Side-chain replacements in a minibinder against a blue copper domain protein

The target was a blue (type 1) copper domain-containing protein from a Gammaproteobacteria bacterium.

Target sequence: MKKTTQLLGIFLGAVWLNLAAAGNDVVNVEELDIEYAPDAITLQLGQTLHLVNKDPFFHNSRISVLKADGSEGTVVMKAKKELPNDETDFKFTKTGKYKIRCMVHDGMTAVVTVTK

Starting binder sequence: QKSLFEQMLDKFEAFPASEKNANNLDKQLESYAEEGVVPSPEQKERILRIFERLVGDVSPFKGKPGFRMLQ

Co-folded model of the target and the binder:
């Protein structure tokens, strides 16, 4: 048997295993070219958001509650200076939607969805 | 190996001309100055050329913290 169909199924399964491995303790987000990458993030409670400044720029990430009307609510992570290559870890305590905003660069934002 | 400061300048040389990008450059210069970076005379000339490309008229920047590194 040539296993051609089997190989295709295995590759699709491996892609899903990579997605299932996203249940790791850490979810990585890079700050590069004045963007968060990815800029749409899903986390489970207990996972750590890991921000890495990959720019030769200083960044200043703040995280706040994202309300249903699109406005920002309570700040959950205060803005702090991020030197090039700095790493920032943060754990959410409640489910919901949050916005990451760089306080230095207008329009540099990401949305985090935190689930159980 | 290019320094982080030189890499930062490379990025701003490539960014579109705008006052927003000139303001961002000024803030980055201030931040690097806080970390102890002192630009060489060649770097100062390069930075001025970047500002001139980004805004044309650099007069509004002469009093700004980052731009003052060129003094």
């Amino acid at each position: 048997m040539k296993k051609t169909t089997q190989l295709l199924g295995i590759f699709l399964g491996a892609v899903w295993l990579n997605l299932a491995a996203a249940g790791n303790d850490v979810v990585n987000v890079e700050e590069l070219d004045i963007e968060y990458a990815p800029d749409a993030i899903t986390l489970q409670l207990g996972q750590t958001l890991h921000l890495v400044n990959k720019d030769p720029f200083f960044h200043n990430s703040r995280i706040s509650v994202l309300k249903a009307d699109g406005s920002e609510g309570t700040v959950v992570m205060k803005a702090k200076k991020e030197l090039p290559n700095d790493e920032t870890d943060f754990k959410f305590t409640k489910t919901g939607k949050y916005k990451i905003r760089c306080m230095v660069h207008d329009g540099m934002t990401a949305v985090v969805t935190v689930t159980k | 190996q290019k320094s982080l400061f030189e890499q930062m300048l490379d990025k701003f040389e490539a960014f579109p001309a705008s006052e927003k990008n000139a303001n961002n450059l000024d803030k980055q210069l201030e931040s690097y100055a806080e970390e102890g970076v002192v630009p060489s005379p060649e770097q100062k000339e390069r930075i001025l050329r970047i500002f001139e490309r980004l805004v044309g008229d650099v007069s509004p920047f002469k009093g700004k913290p980052g731009f003052r590194m060129l003094q």

All structures and effects on binding described here were computed, and none was tested by experiment.

The first variant, Q7N+K11M, altered helix 1 of the binder, where Gln7 rested against the target's Pro56 and Lys11 formed a salt bridge with the target's Asp33 while touching its Pro56 and Phe57. What happened to predicted binding was that it went down. Neither new side chain could be placed reliably. Losing the charge pair was a plausible cause, though the shorter side chain at position 7 may also have mattered. The starting design was kept.

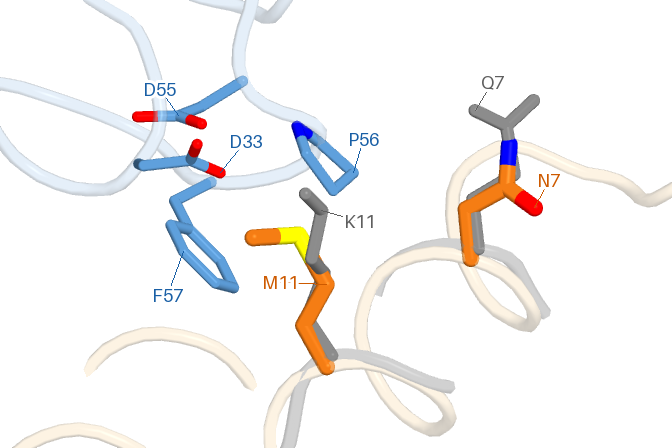
Q7N+K11M, with old side chains in gray, new ones in orange, and the target's Asp33, Asp55, Pro56 and Phe57 in blue. Here and below, any dashes link polar atoms that lie close in one sampled model; the text goes by what most predictions agree on, which may be fewer bonds.

L4Y replaced a helix 1 leucine that lay against the target's Pro84. Modeled binding to the target, given L4Y, rose. Tyr4 touched the target's Pro56 as well as Pro84, probably because its ring reached farther, and aromatic faces tend to sit well against prolines. This became the best design so far.

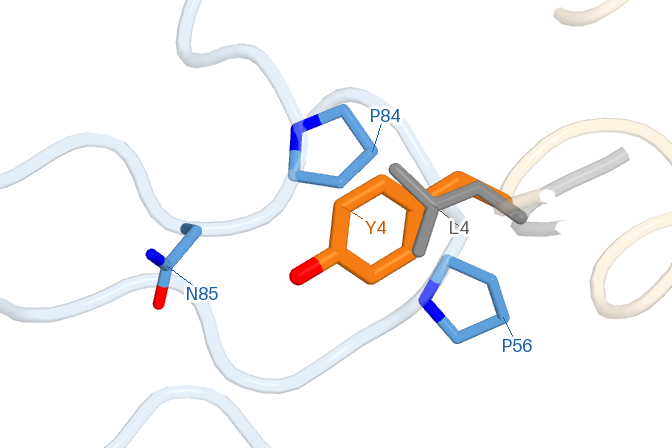
L4Y beside the target's Pro56, Pro84 and Asn85.

M8L+E34W changed both binder helices. Met8 in helix 1 touched the target's Pro56 and Phe57, and Glu34 in helix 2 paired with the target's Lys81. With these replacements, the modeled complex seemed more loosely bound, and they were dropped. The placement of both new residues was uncertain, so the cost could have come from the branched leucine, the missing negative charge or the bulky tryptophan.

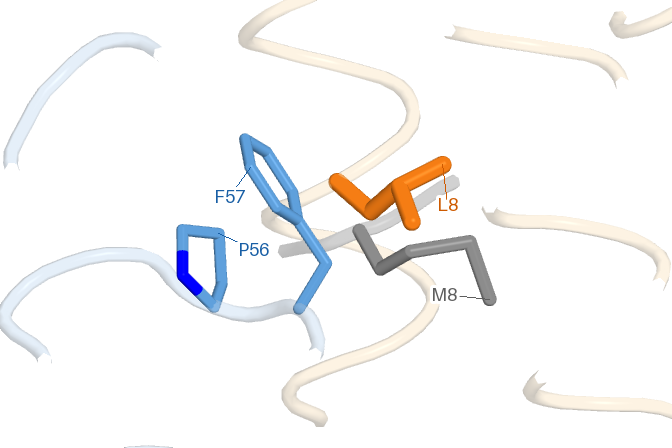
M8L beside the target's Pro56 and Phe57.

N24H replaced a helix 2 asparagine that only grazed the target's Val104 and His105. When it was applied, predicted binding stayed about flat. His24 settled against the target's His105, and the binder's Lys20 gained a hydrogen bond to the backbone of the target's Asp106. These added contacts brought no clear benefit, and the replacement was not kept.

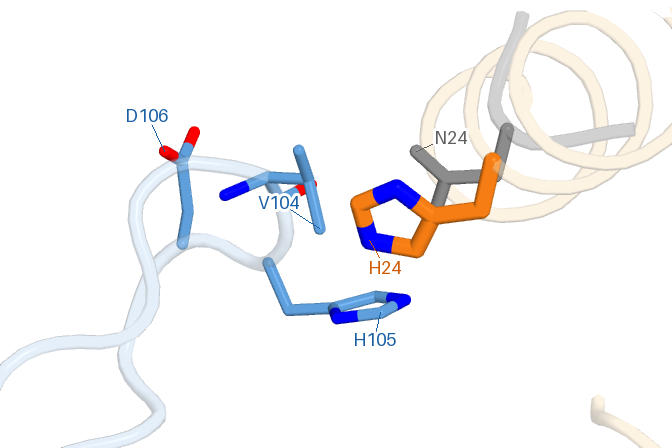
N24H near the target's Val104, His105 and Asp106.

S31R+Y32P changed neighboring helix 2 residues that both touched the target's Phe58, with Tyr32 also hydrogen bonding to the backbone of the target's Pro56. What happened to computed binding was that it roughly stayed put. Neither new residue held a lasting contact, the binder's Met8 left the target's Pro56, and the binder's Glu35 left the target's Phe58. The contacts did not explain why so much loss was tolerated, especially as proline usually disturbs a helix. The L4Y design remained the best so far.

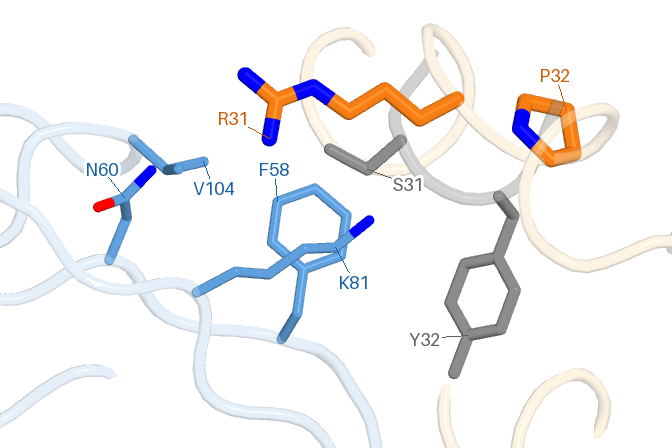
S31R+Y32P, with the old binder laid onto the new pose, near the target's Phe58, Asn60, Lys81 and Val104.

S31A+E35N also lay in helix 2. Ser31 touched the target's Phe58, while Glu35 lay against the target's Phe58 and Leu83 and formed a salt bridge with its Lys81. Predicted binding, given this pair, rose sharply. Ala31 and Asn35 kept the packing of their predecessors, although the salt bridge from position 35 was gone. Alanine favors helices and suits an aromatic neighbor, and a neutral amide may be cheaper to hold against a nonpolar patch than a carboxylate. Either could have driven the gain, and both were carried forward with Tyr4.

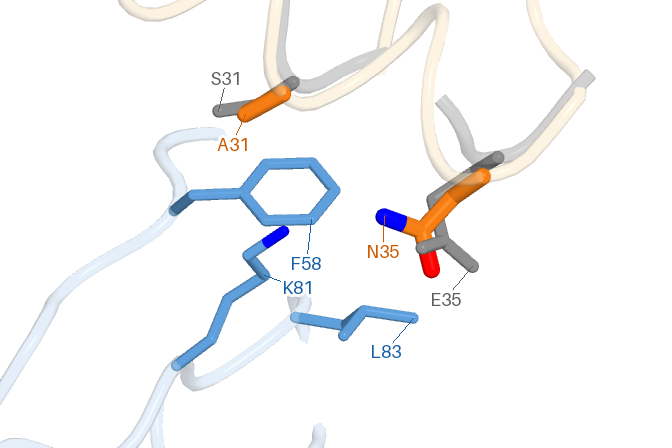
S31A+E35N beside the target's Phe58, Lys81 and Leu83.

Y4L+N35E restored two of the binder's starting residues. Tyr4 had spanned the target's Pro56 and Pro84, and Asn35 had touched its Phe58 and Leu83. With this pair, the modeled complex seemed far more loosely bound. Leu4 reached only Pro84 and Glu35 only Leu83. Ala31 was still present, so it apparently could not sustain the earlier gains alone. Tyr4 and Asn35 stayed.

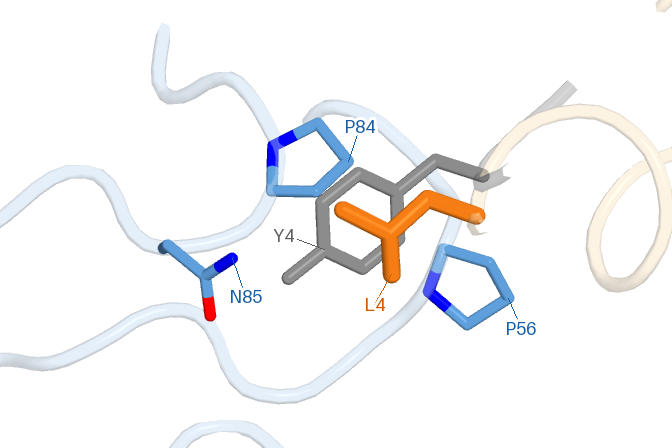
Y4L beside the target's Pro56, Pro84 and Asn85.

Q28F+N35V made two helix 2 amides nonpolar. Gln28 lay against the target's Phe57 and Phe58 and hydrogen bonded to the backbone of the latter, while Asn35 touched the target's Phe58 and Leu83. When the pair was applied, predicted binding went down steeply, and the variant was set aside. The model gave no dependable position for either residue. Phenylalanine cannot supply glutamine's side-chain hydrogen bond, which may have mattered, but the valine's share was unknown.

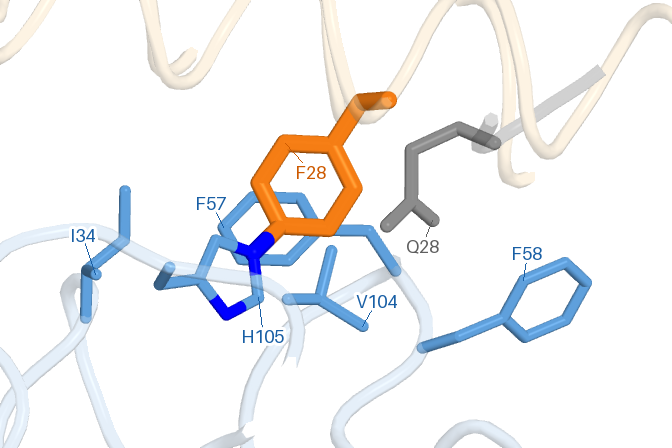
Q28F among the target's Ile34, Phe57, Phe58, Val104 and His105.

F15Q+N35D replaced the binder's Phe15, a loop residue resting on the target's Phe57, and its Asn35, next to the target's Phe58 and Leu83. What happened to predicted binding was that it fell a long way, so neither was kept. Gln15 merely brushed the target's Ile34. Asp35 paired with the target's Lys81 and kept Leu83 but lost Phe58. The new salt bridge apparently could not make up for reduced packing on the two target rings.

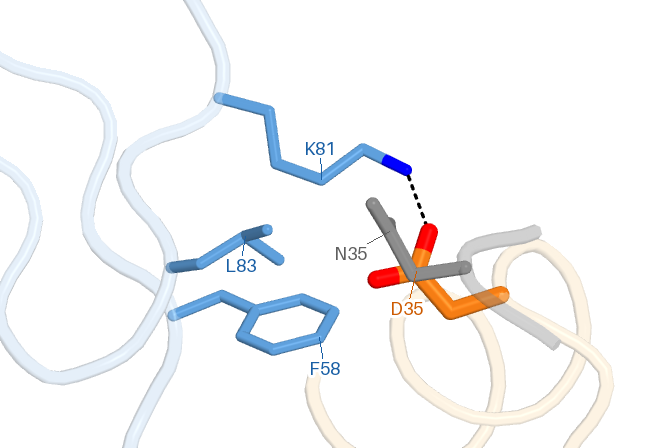
N35D beside the target's Phe58, Lys81 and Leu83.

M8V replaced only the helix 1 methionine that touched the target's Pro56 and Phe57. Computed binding, given M8V, dropped sharply. Val8 touched the same residues, so the list of partners did not explain the loss. A long, flexible side chain may fill this spot better than a branched one, which would also fit the earlier variant containing Leu8. Met8 was retained.

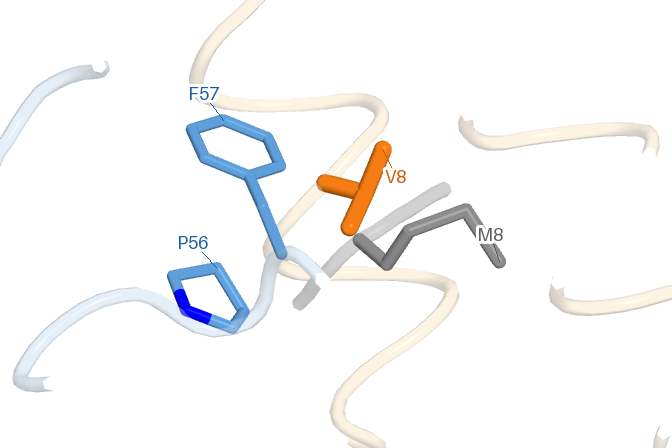
M8V beside the target's Pro56 and Phe57.

K11E+Y32F reversed one binder charge and removed one hydroxyl. Lys11 had paired with the target's Asp33 and touched its Phe57, while Tyr32 had bonded to the target's Pro56 backbone and leaned on its Phe58. With both replaced, the predicted complex seemed much more loosely bound, and the variant was discarded. Neither residue could be located with confidence. Repulsion from Asp33 and the missing hydrogen bond were both reasonable suspects.

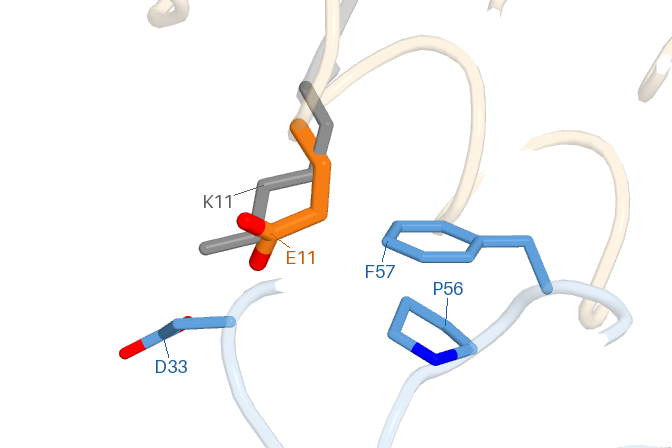
K11E near the target's Asp33, Pro56 and Phe57.

Y32H changed that same helix 2 tyrosine alone, at its contact with the target's Pro56 backbone and Phe58. When it was applied, predicted binding went down greatly, and Tyr32 stayed. His32 had no well-defined placement. The smaller, more polar ring may have fitted poorly in this design, although the neutral result of S31R+Y32P in an earlier one argued against tyrosine being indispensable.

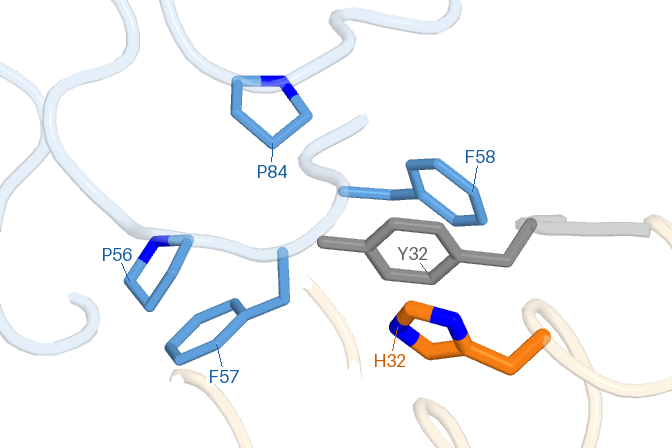
Y32H among the target's Pro56, Phe57, Phe58 and Pro84.

Q28E+A31I added charge and bulk to helix 2. Gln28 had touched the target's Phe57 and Phe58 and bonded to the Phe58 backbone, and Ala31 had also touched Phe58. What happened to modeled binding was that it went far down, so both were rejected. Glu28 kept Phe57 and the backbone bond and gained a hydrogen bond to the target's His105, but stopped packing against Phe58. Ile31 reached the target's Val104 as well as Phe58. The binder's Phe15 and Asn24 picked up the target's Asp33 and Ile34, respectively, while its Glu34 lost the salt bridge to the target's Lys81. A partly buried charge or crowding by isoleucine may have outweighed the new contacts.

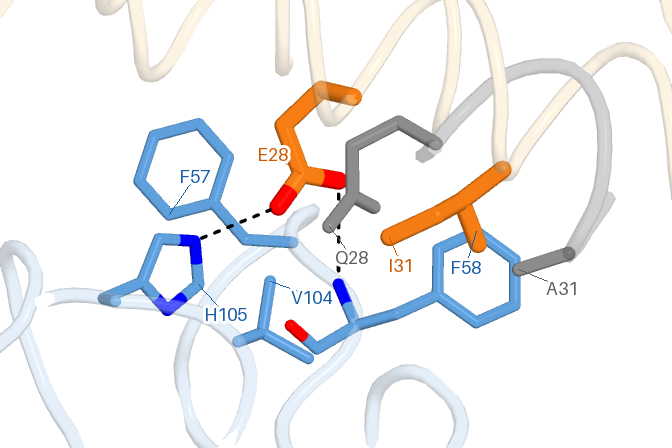
Q28E+A31I among the target's Phe57, Phe58, Val104 and His105.

K27Y+Y32H replaced Lys27 in helix 2, which scarcely reached the target's Val104, along with Tyr32, the binder's link to the target's Pro56 backbone and Phe58. Predicted binding, given this pair, dropped, and neither was adopted. Tyr27 lay against Val104, and this time His32 reproduced the tyrosine's contacts. The loss was smaller than with Y32H alone, suggesting that Tyr27 partly compensated, perhaps by steadying the helix on the target.

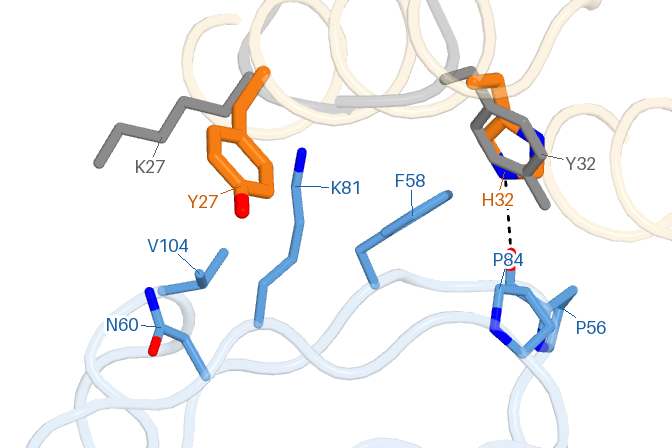
K27Y+Y32H near the target's Pro56, Phe58, Asn60, Lys81, Pro84 and Val104.

N24H+K27I changed two helix 2 residues at the fringe of the interface, where Asn24 skimmed the target's Val104 and His105 and Lys27 skimmed its Val104. With this pair, the modeled complex seemed more tightly bound. His24 nestled against the target's Phe57 and His105 and hydrogen bonded to the latter, while Ile27 hardly met Val104. The binder's Lys11 gained contact with the target's Pro56 as its Tyr4 lost it. Since N24H alone had been neutral earlier, the closer fit of His24 may have depended on Ile27 or on the intervening S31A+E35N. This became the best design so far.

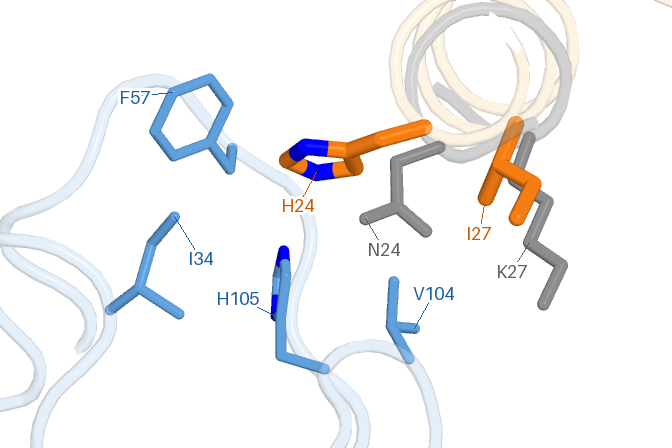
N24H+K27I among the target's Ile34, Phe57, Val104 and His105.

Y4D replaced the helix 1 tyrosine, which now lay against the target's Pro84 and Asn85. When it was applied, predicted binding went down, and Tyr4 was kept. Asp4 touched only Pro84, as leucine had, suggesting that this position benefited from a ring broad enough to reach a neighboring residue as well.

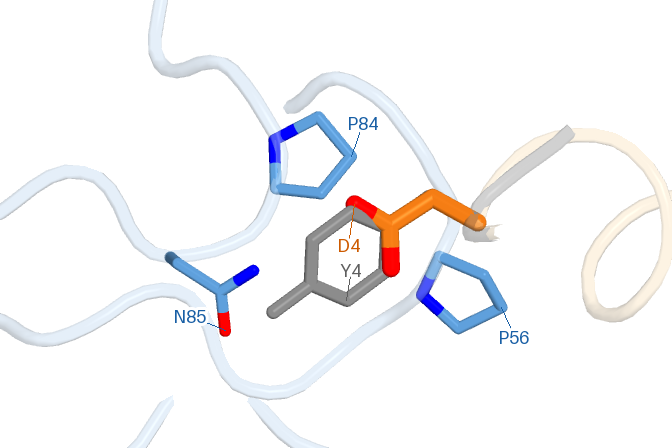
Y4D beside the target's Pro56, Pro84 and Asn85.

The best design overall carried L4Y+N24H+K27I+S31A+E35N. It was predicted to bind far better than the starting design, and its interface was modeled with confidence.

Final binder sequence: QKSYFEQMLDKFEAFPASEKNANHLDIQLEAYAENGVVPSPEQKERILRIFERLVGDVSPFKGKPGFRMLQ

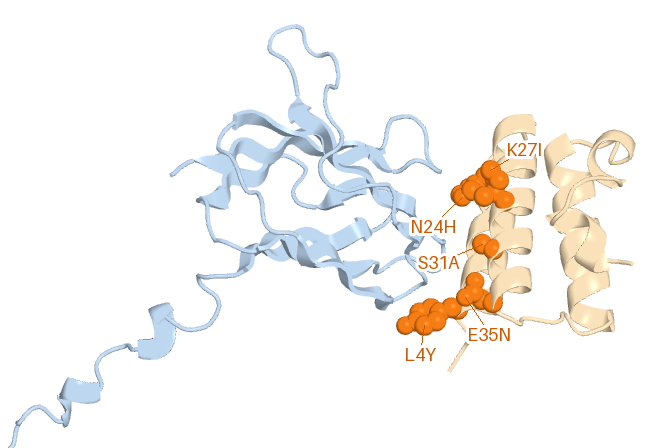
The whole final complex, with the target in pale blue, the binder in pale orange, and side chains that differ from the start as orange spheres.

The predictions favored a binder that covered the target's loop of Pro56, Phe57 and Phe58. From one side, the binder supplied Gln7, a flexible Met8 and the aromatic Phe12 and Phe15. From the other, it supplied a small Ala31 together with Gln28 and Tyr32, which combined packing with hydrogen bonds to the loop's backbone. Around this core, the favored binder had an aromatic residue at position 4 against the target's Pro84, a neutral amide at 35 against the target's Phe58 and Leu83, and histidine at 24, accompanied by isoleucine at 27, against the target's His105. Its Lys11 and Glu34 complemented the charges of the target's Asp33 and Lys81.

The predictions disfavored leucine or aspartate at binder position 4, valine at 8 and histidine at 32. Paired replacements, whose individual effects were less certain, also argued against acids at 28 or 35, a large ring at 28, isoleucine at 31, a polar residue at 15, and giving up the charge at 11 or 34. Extra contacts alone were a poor guide, and every predicted gain came from a variant that kept the central loop covered and its backbone hydrogen bonds intact.